# Side-chain replacements in a minibinder for a Crp/Fnr regulator

The target was a Crp/Fnr family transcriptional regulator from Gammaproteobacteria.

Target sequence: MEMLNLNKGRKQSAELVKLFEQLDAPSRRSLLDYAQWLAERGGRRTDEAEPDAPTRPLDIPRPESESVIKAIKRLSATYPMIDRGKLFNQTSTLMTQHVMQGREAADIIDELEALFRAEFEKLEGAE

Starting binder sequence: DREIFRLYRRGLRALRARFAEARREGDEARVRRVWDILLDITEYFIDYLERHGLLGEEARRARRQ

In silico complex, binder last:
Amino acid sequence: MEMLNLNKGRKQSAELVKLFEQLDAPSRRSLLDYAQWLAERGGRRTDEAEPDAPTRPLDIPRPESESVIKAIKRLSATYPMIDRGKLFNQTSTLMTQHVMQGREAADIIDELEALFRAEFEKLEGAE
Amino acid sequence: DREIFRLYRRGLRALRARFAEARREGDEARVRRVWDILLDITEYFIDYLERHGLLGEEARRARRQ
């Protein structure tokens, strides 16, 4: 059964190989270790929302403490009607501010919440 | 080390290119996969930086020097 999923993974594998080819040897090793770690632990799809996405946001409470990444996953689940692809650049920019500029996770999460809410409001106003 | 920051920047640039390509082709499954890869790689990188006390170090260094 698991061998039948190889076709879906081939495009992802090709993209990963292109990244891999741009790295030096120690960096390649780190990326492979991370990929293997994910294969062991993160086997669930996180955006398995119903095909008929709800029209209003879900009521998912914000945890006391969470990572920036967990917050993005929570907001994606909160707003399944939003085309997350539209937010890719803005979301990656906020991640970079946390990672490279050291902005605190809580501040980044506040901005992520505003970003997702604003996108939902645009969608609501258009319909 | 400085190499890990360089790795992340290169990876992010490549993922943005793959994302744009997938969007242009209308390949929604690949758009979702690239999104998931970005999140997973960034989570690992943040965890690495926190363990080694490097979170925010690049910004401080650039400002100090």

All structures and binding effects described here were computed rather than measured.

## 1. Leu7 to Lys

Versus the starting binder, the first incumbent (best design so far), Leu7 to Lys was predicted to bind equally well. The pose shifted, but neither side chain at this helix 1 position held a steady target contact. Leucine stayed.

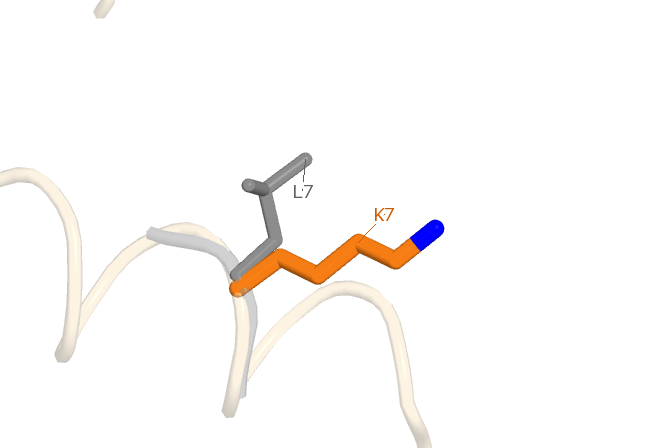
Leu7 to Lys, with the old side chain gray and the new orange; target residues, blue elsewhere, are too distant to appear. Throughout, dashed lines are the polar contacts of just the one model drawn; the discussion ignores those that don't recur across predictions.

## 2. Ile41 to Thr and Ala59 to Tyr

Ile41 to Thr with Ala59 to Tyr was a probable wash for predicted binding. Position 41, in helix 2, had no lasting contact either way. In the loop, tyrosine kept alanine's packing against target Gln101 and its backbone hydrogen bond to target Met100. Neither replacement was kept.

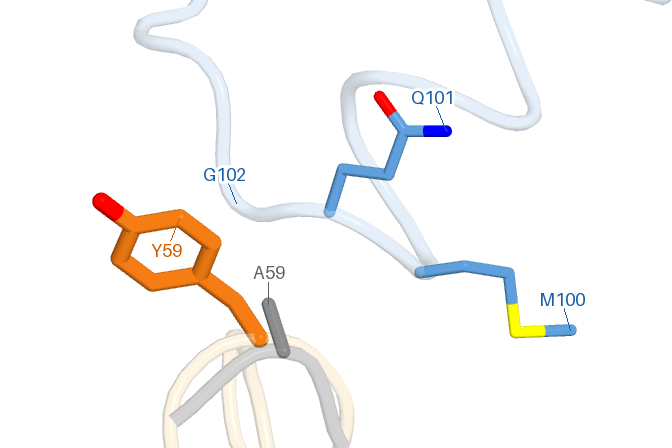
Ala59 to Tyr beside target Met100, Gln101 and Gly102.

## 3. Glu43 to Asp

With Glu43 to Asp, the modelled complex remained about as stable as before. The shorter helix 2 side chain still met target Ile69 but lost its salt bridge to target Lys73, suggesting that the bridge was dispensable. The incumbent stood.

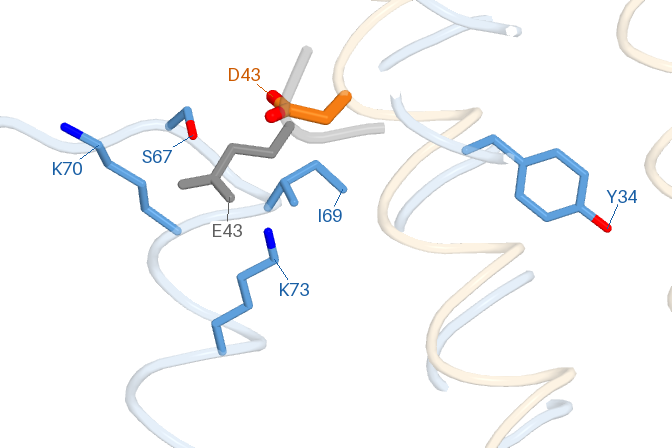
Glu43 to Asp near target Ile69 and Lys73.

## 4. Tyr44 to Met

For predicted binding, Tyr44 to Met was inconsequential. In helix 2, tyrosine had grazed target Ser30, whereas methionine lay against target Leu16 in a shifted pose. The hydrophobic contact brought no evident advantage, and tyrosine stayed.

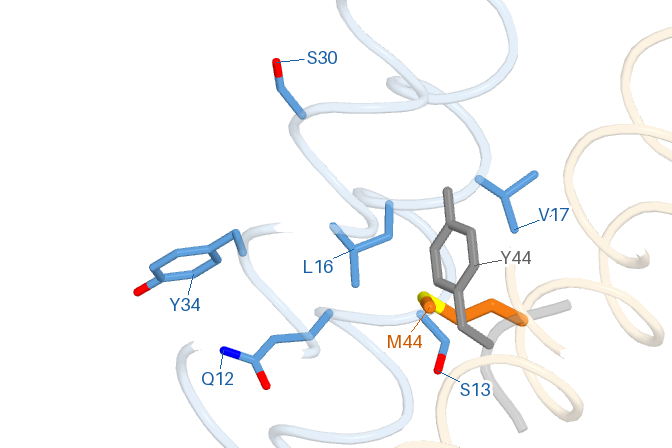
Tyr44 to Met near target Leu16, Ser30 and Tyr34.

## 5. Leu15 to Ile

Introduced into helix 1, Leu15 to Ile conserved the predicted affinity. Both isomers only brushed target Phe88. As the pose moved, binder Arg32 approached the like-charged target Arg84, and binder Ile46 left target His98. The replacement was dropped.

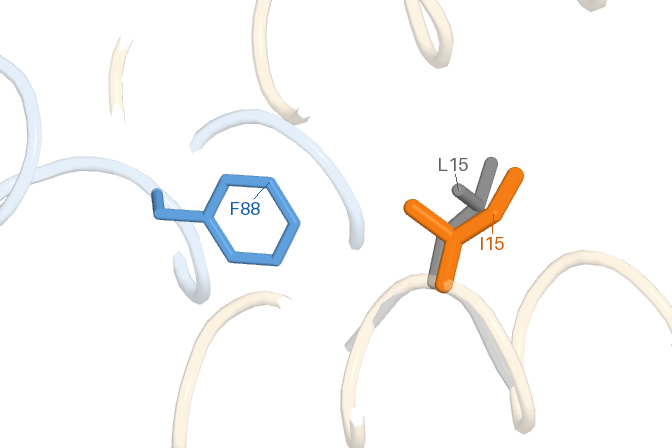
Leu15 to Ile beside target Phe88.

## 6. Ala14 to Pro and Ile41 to Arg

Versus the incumbent, Ala14 to Pro with Ile41 to Arg was predicted to bind worse. Neither original residue had a steady target contact, and the new design could not be placed reliably. Proline may have disrupted helix 1, but its effect could not be separated from arginine's. Both were discarded.

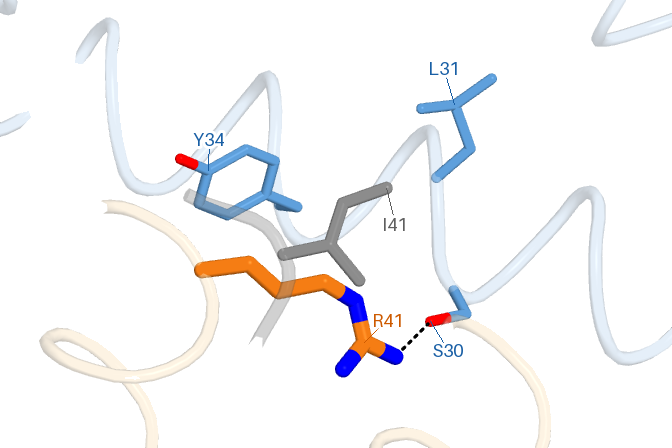
Ile41 to Arg near target Ser30, Leu31 and Tyr34.

## 7. Phe19 to Trp and Glu43 to Ile

Phe19 to Trp with Glu43 to Ile was a probable impairment to modelled binding. In helix 1, tryptophan kept phenylalanine's contacts with target Gly85 and Phe88, reached Asn89 and hydrogen-bonded to the Gly85 backbone. Isoleucine retained target Ile69 but lost the Lys73 salt bridge. Binder Leu39 and Ile46 also left target Ile69 and His98, respectively. This design isolated neither replacement, and neither was kept.

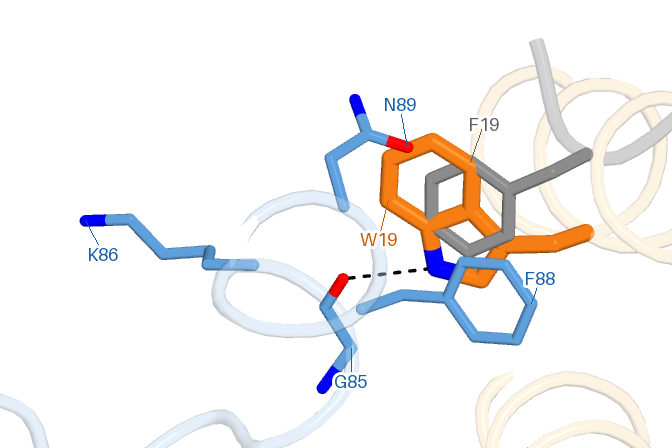
Phe19 to Trp among target Gly85, Lys86, Phe88 and Asn89.

## 8. Thr42 to Asn

Owing to Thr42 to Asn, the complex was predicted to strengthen. In helix 2, threonine had touched target Ile69 and Met95; asparagine kept only Met95. Binder Ile46 took up target Ile69, binder Tyr8 reached target Thr96, and binder Gly56 formed a backbone hydrogen bond with target Val99, which binder Phe45 released. Removing the branch next to the backbone may have let the helices settle more favorably. This design became the incumbent.

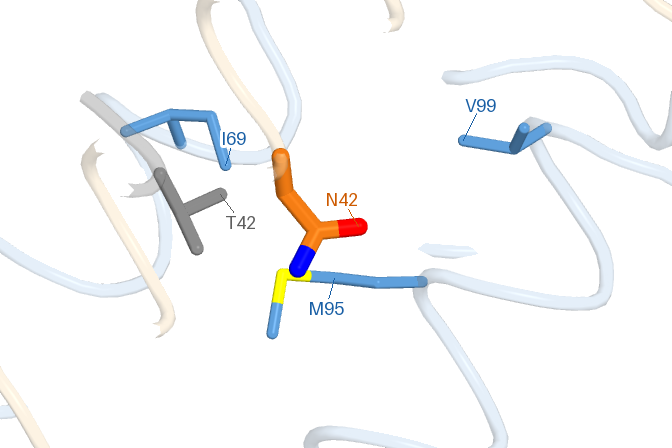
Thr42 to Asn among target Ile69, Met95 and Val99.

## 9. Leu39 to Val

For predicted binding, Leu39 to Val was beneficial. Leucine in helix 2 had rested against target Ile69, Ile72, Lys73 and Met95, which valine merely skimmed. Binder Trp35 now reached target Phe116 and binder Leu15 engaged target Phe88, although the binder's Gly56 hydrogen bond was lost. The smaller residue perhaps allowed closer hydrophobic packing elsewhere. Val39 was carried forward.

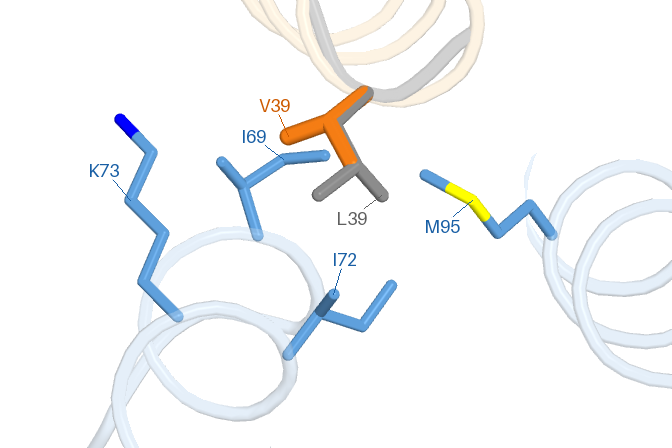
Leu39 to Val facing target Ile69, Ile72, Lys73 and Met95.

## 10. Glu28 to Arg and Glu58 to Gly

Introduced together, Glu28 to Arg and Glu58 to Gly improved the predicted affinity. Glu28, in helix 2, had sat near the like-charged target Asp83; arginine removed that pairing without finding a steady partner. In the loop, Gly58 exchanged packing against target Met100 for a backbone hydrogen bond to it, and binder Gly56 regained its bond to target Val99. Reduced repulsion, backbone pairing or both could explain the gain. Both replacements were retained.

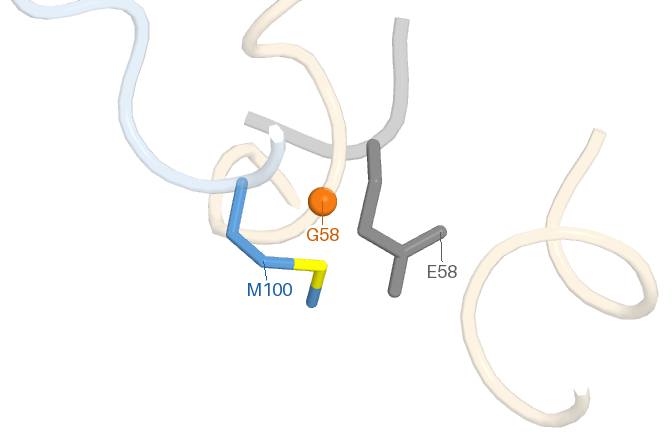
Glu58 to Gly beside target Met100.

## 11. Leu38 to Ala

Versus the new incumbent, Leu38 to Ala was predicted to bind far worse. Leucine in helix 2 had pressed against target Phe88 and Ser92, whereas alanine scarcely reached Phe88. Binder Val34 also lost that ring, and binder Tyr8 lost target Thr96 and Met100. New contacts elsewhere did not compensate, suggesting that leucine's bulk anchored the hydrophobic cluster. Leucine stayed.

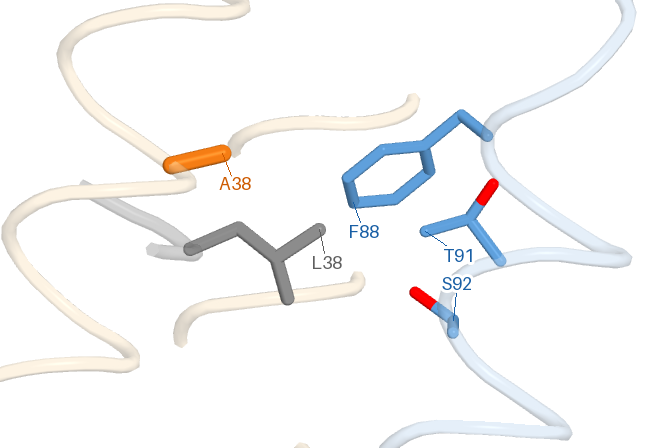
Leu38 to Ala facing target Phe88, Thr91 and Ser92.

## 12. Phe19 to Trp

Phe19 to Trp alone was a probable wash for computed binding. Tryptophan again kept target Phe88, added Asn89 and hydrogen-bonded to the Gly85 backbone, but was not adopted. This cast suspicion on Glu43 to Ile in design 7, although the incumbent had since changed.

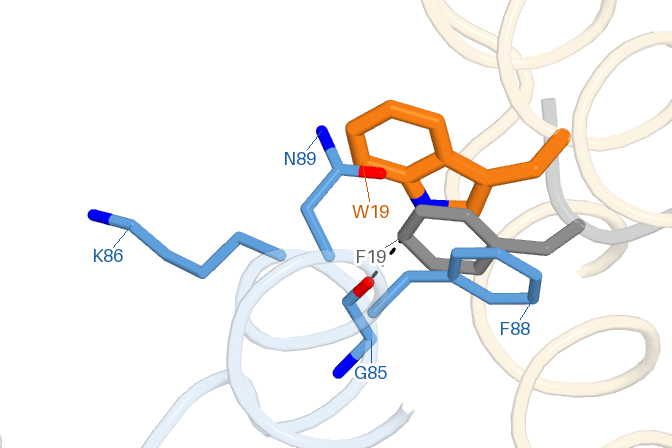
Phe19 to Trp near target Gly85, Phe88 and Asn89.

## 13. Phe19 to Asn and Arg23 to Met

With Phe19 to Asn and Arg23 to Met, both in helix 1, the modelled complex held about as well as before. Asparagine still touched target Phe88 and hydrogen-bonded to the Gly85 backbone. Methionine traded the salt bridge to target Asp83 for packing along Asp83, Gly85 and Lys86. Gains may have offset losses, and the incumbent remained.

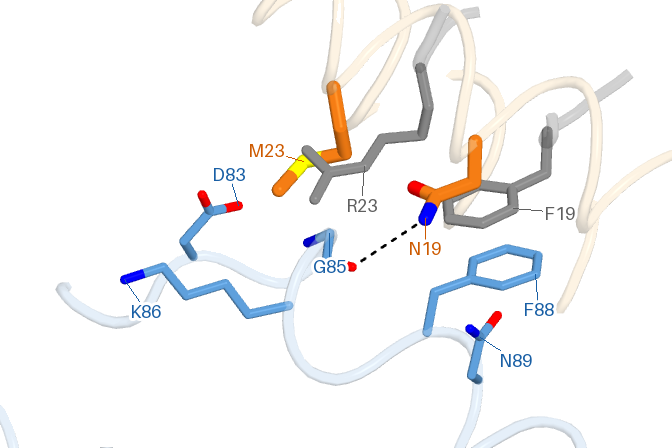
Phe19 to Asn and Arg23 to Met along target Asp83, Gly85, Lys86 and Phe88.

## 14. Ala59 to Asp

For predicted binding, Ala59 to Asp was inconsequential. The loop's hydrogen bond to target Met100 persisted, as it had with tyrosine, presumably because it used only backbone atoms. Alanine stayed.

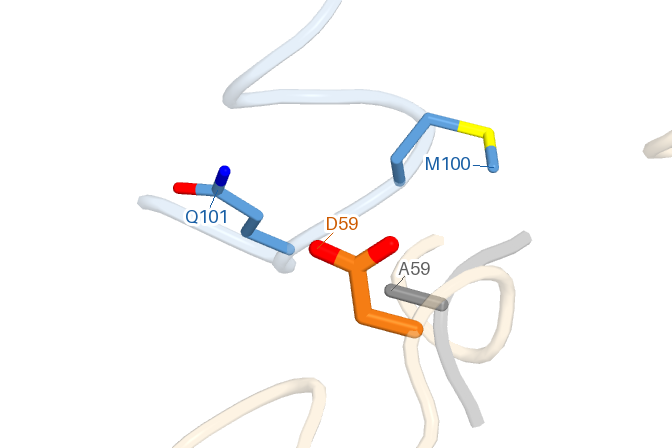
Ala59 to Asp beside target Met100 and Gln101.

## 15. Arg18 to Ala

Introduced into helix 1, Arg18 to Ala conserved the expected affinity. Neither residue engaged the target steadily, so there was apparently little to lose. The replacement was set aside.

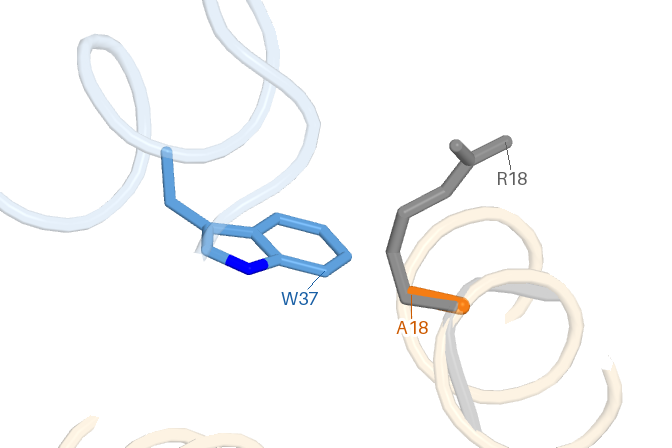
Arg18 to Ala near target Trp37.

## 16. Arg23 to Thr

Versus the incumbent, Arg23 to Thr was predicted to bind equally well. Threonine gave up both the salt bridge to target Asp83 and the contact with target Gly85, implying that they contributed little, as is common for solvent-exposed interactions. Arginine remained.

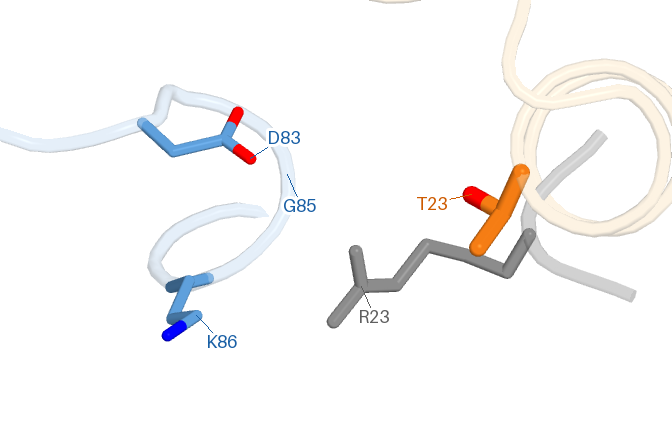
Arg23 to Thr near target Asp83, Gly85 and Lys86.

## 17. Glu43 to Tyr

Glu43 to Tyr was a large impairment to predicted binding. Glutamate had contacted target Ile69 and paired with Lys73; with tyrosine, no dependable pose emerged, so contacts could not explain the loss. Since aspartate had been tolerated without the bridge, the bulky ring was a likelier cause. Tyrosine was rejected.

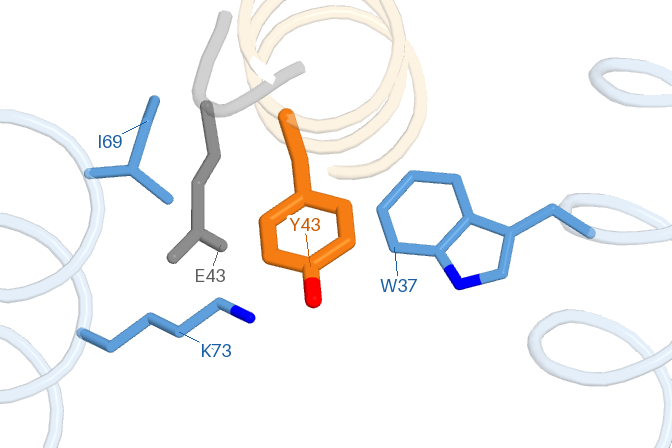
Glu43 to Tyr near target Trp37, Ile69 and Lys73.

## 18. Leu7 to Tyr

With Leu7 to Tyr, the complex kept roughly its predicted strength. Leucine had lightly touched target Leu23 and Ser27, while tyrosine leaned on target Arg28. Like lysine earlier, it suggested a permissive position, and it was not adopted.

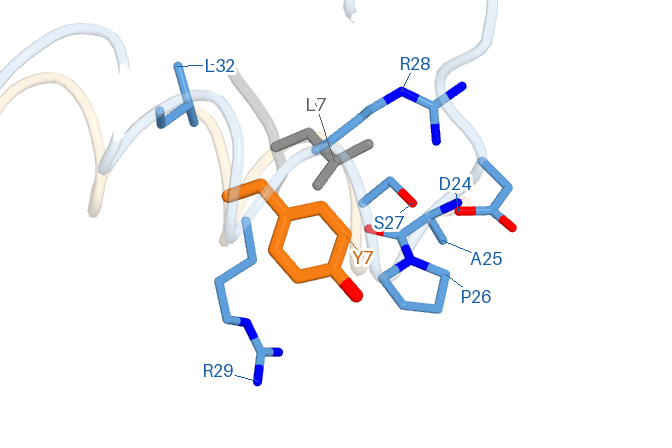
Leu7 to Tyr near target Ser27 and Arg28.

## 19. Phe19 to Met and Glu43 to Gln

For predicted binding, Phe19 to Met with Glu43 to Gln was inconsequential. Methionine preserved the contacts with target Gly85 and Phe88. Glutamine kept target Ile69 without the Lys73 salt bridge, consistent with polarity and modest size mattering more than charge. Neither replacement was kept.

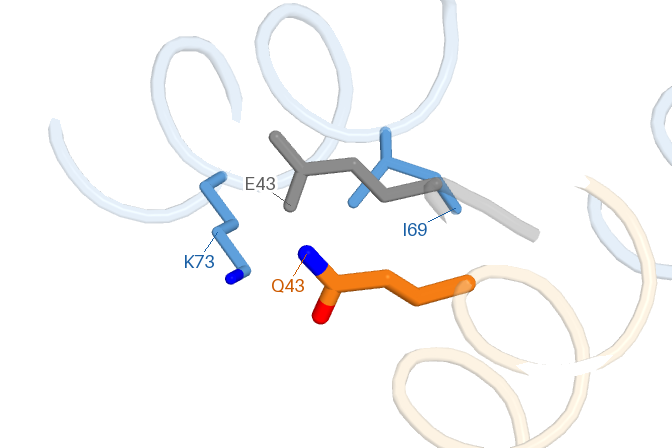
Glu43 to Gln beside target Ile69 and Lys73.

## What the target wants from a binder

The best design was design 10, which combined Glu28 to Arg, Leu39 to Val, Thr42 to Asn and Glu58 to Gly and was predicted to bind far better than the start.

Final binder sequence: DREIFRLYRRGLRALRARFAEARREGDRARVRRVWDILVDINEYFIDYLERHGLLGEGARRARRQ

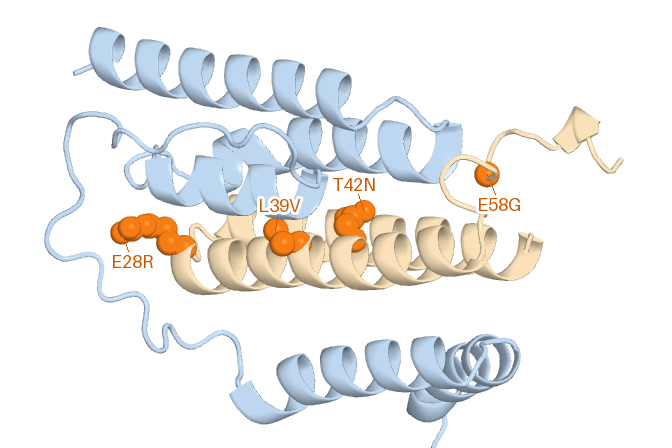
The final complex, with the target pale blue, the binder pale orange and the replaced side chains as orange spheres.

The predictions favored a hydrophobic cluster around target Phe88, formed by binder Leu15, Phe19, Val34, Trp35 and Leu38. Leucine's bulk appeared essential at 38, whereas position 19 accepted varied side chains. Binder Phe5, Tyr8, Arg9, Ile46 and Leu55 covered the target's His98 to Met100 segment, although these, like binder Val34 and Trp35, were never varied.

Near target Ile69 and Met95, the predictions preferred the smaller valine at binder position 39, asparagine at 42 and a modest polar residue at 43. They also favored binder Arg28 and Gly58 as a pair, which removed an acid near target Asp83 and extended the loop's backbone bonding to target Val99 and Met100. The salt bridges from binder positions 23 and 43 seemed optional. The binder changes to avoid were alanine at 38, tyrosine and possibly isoleucine at 43, and proline at 14 combined with arginine at 41.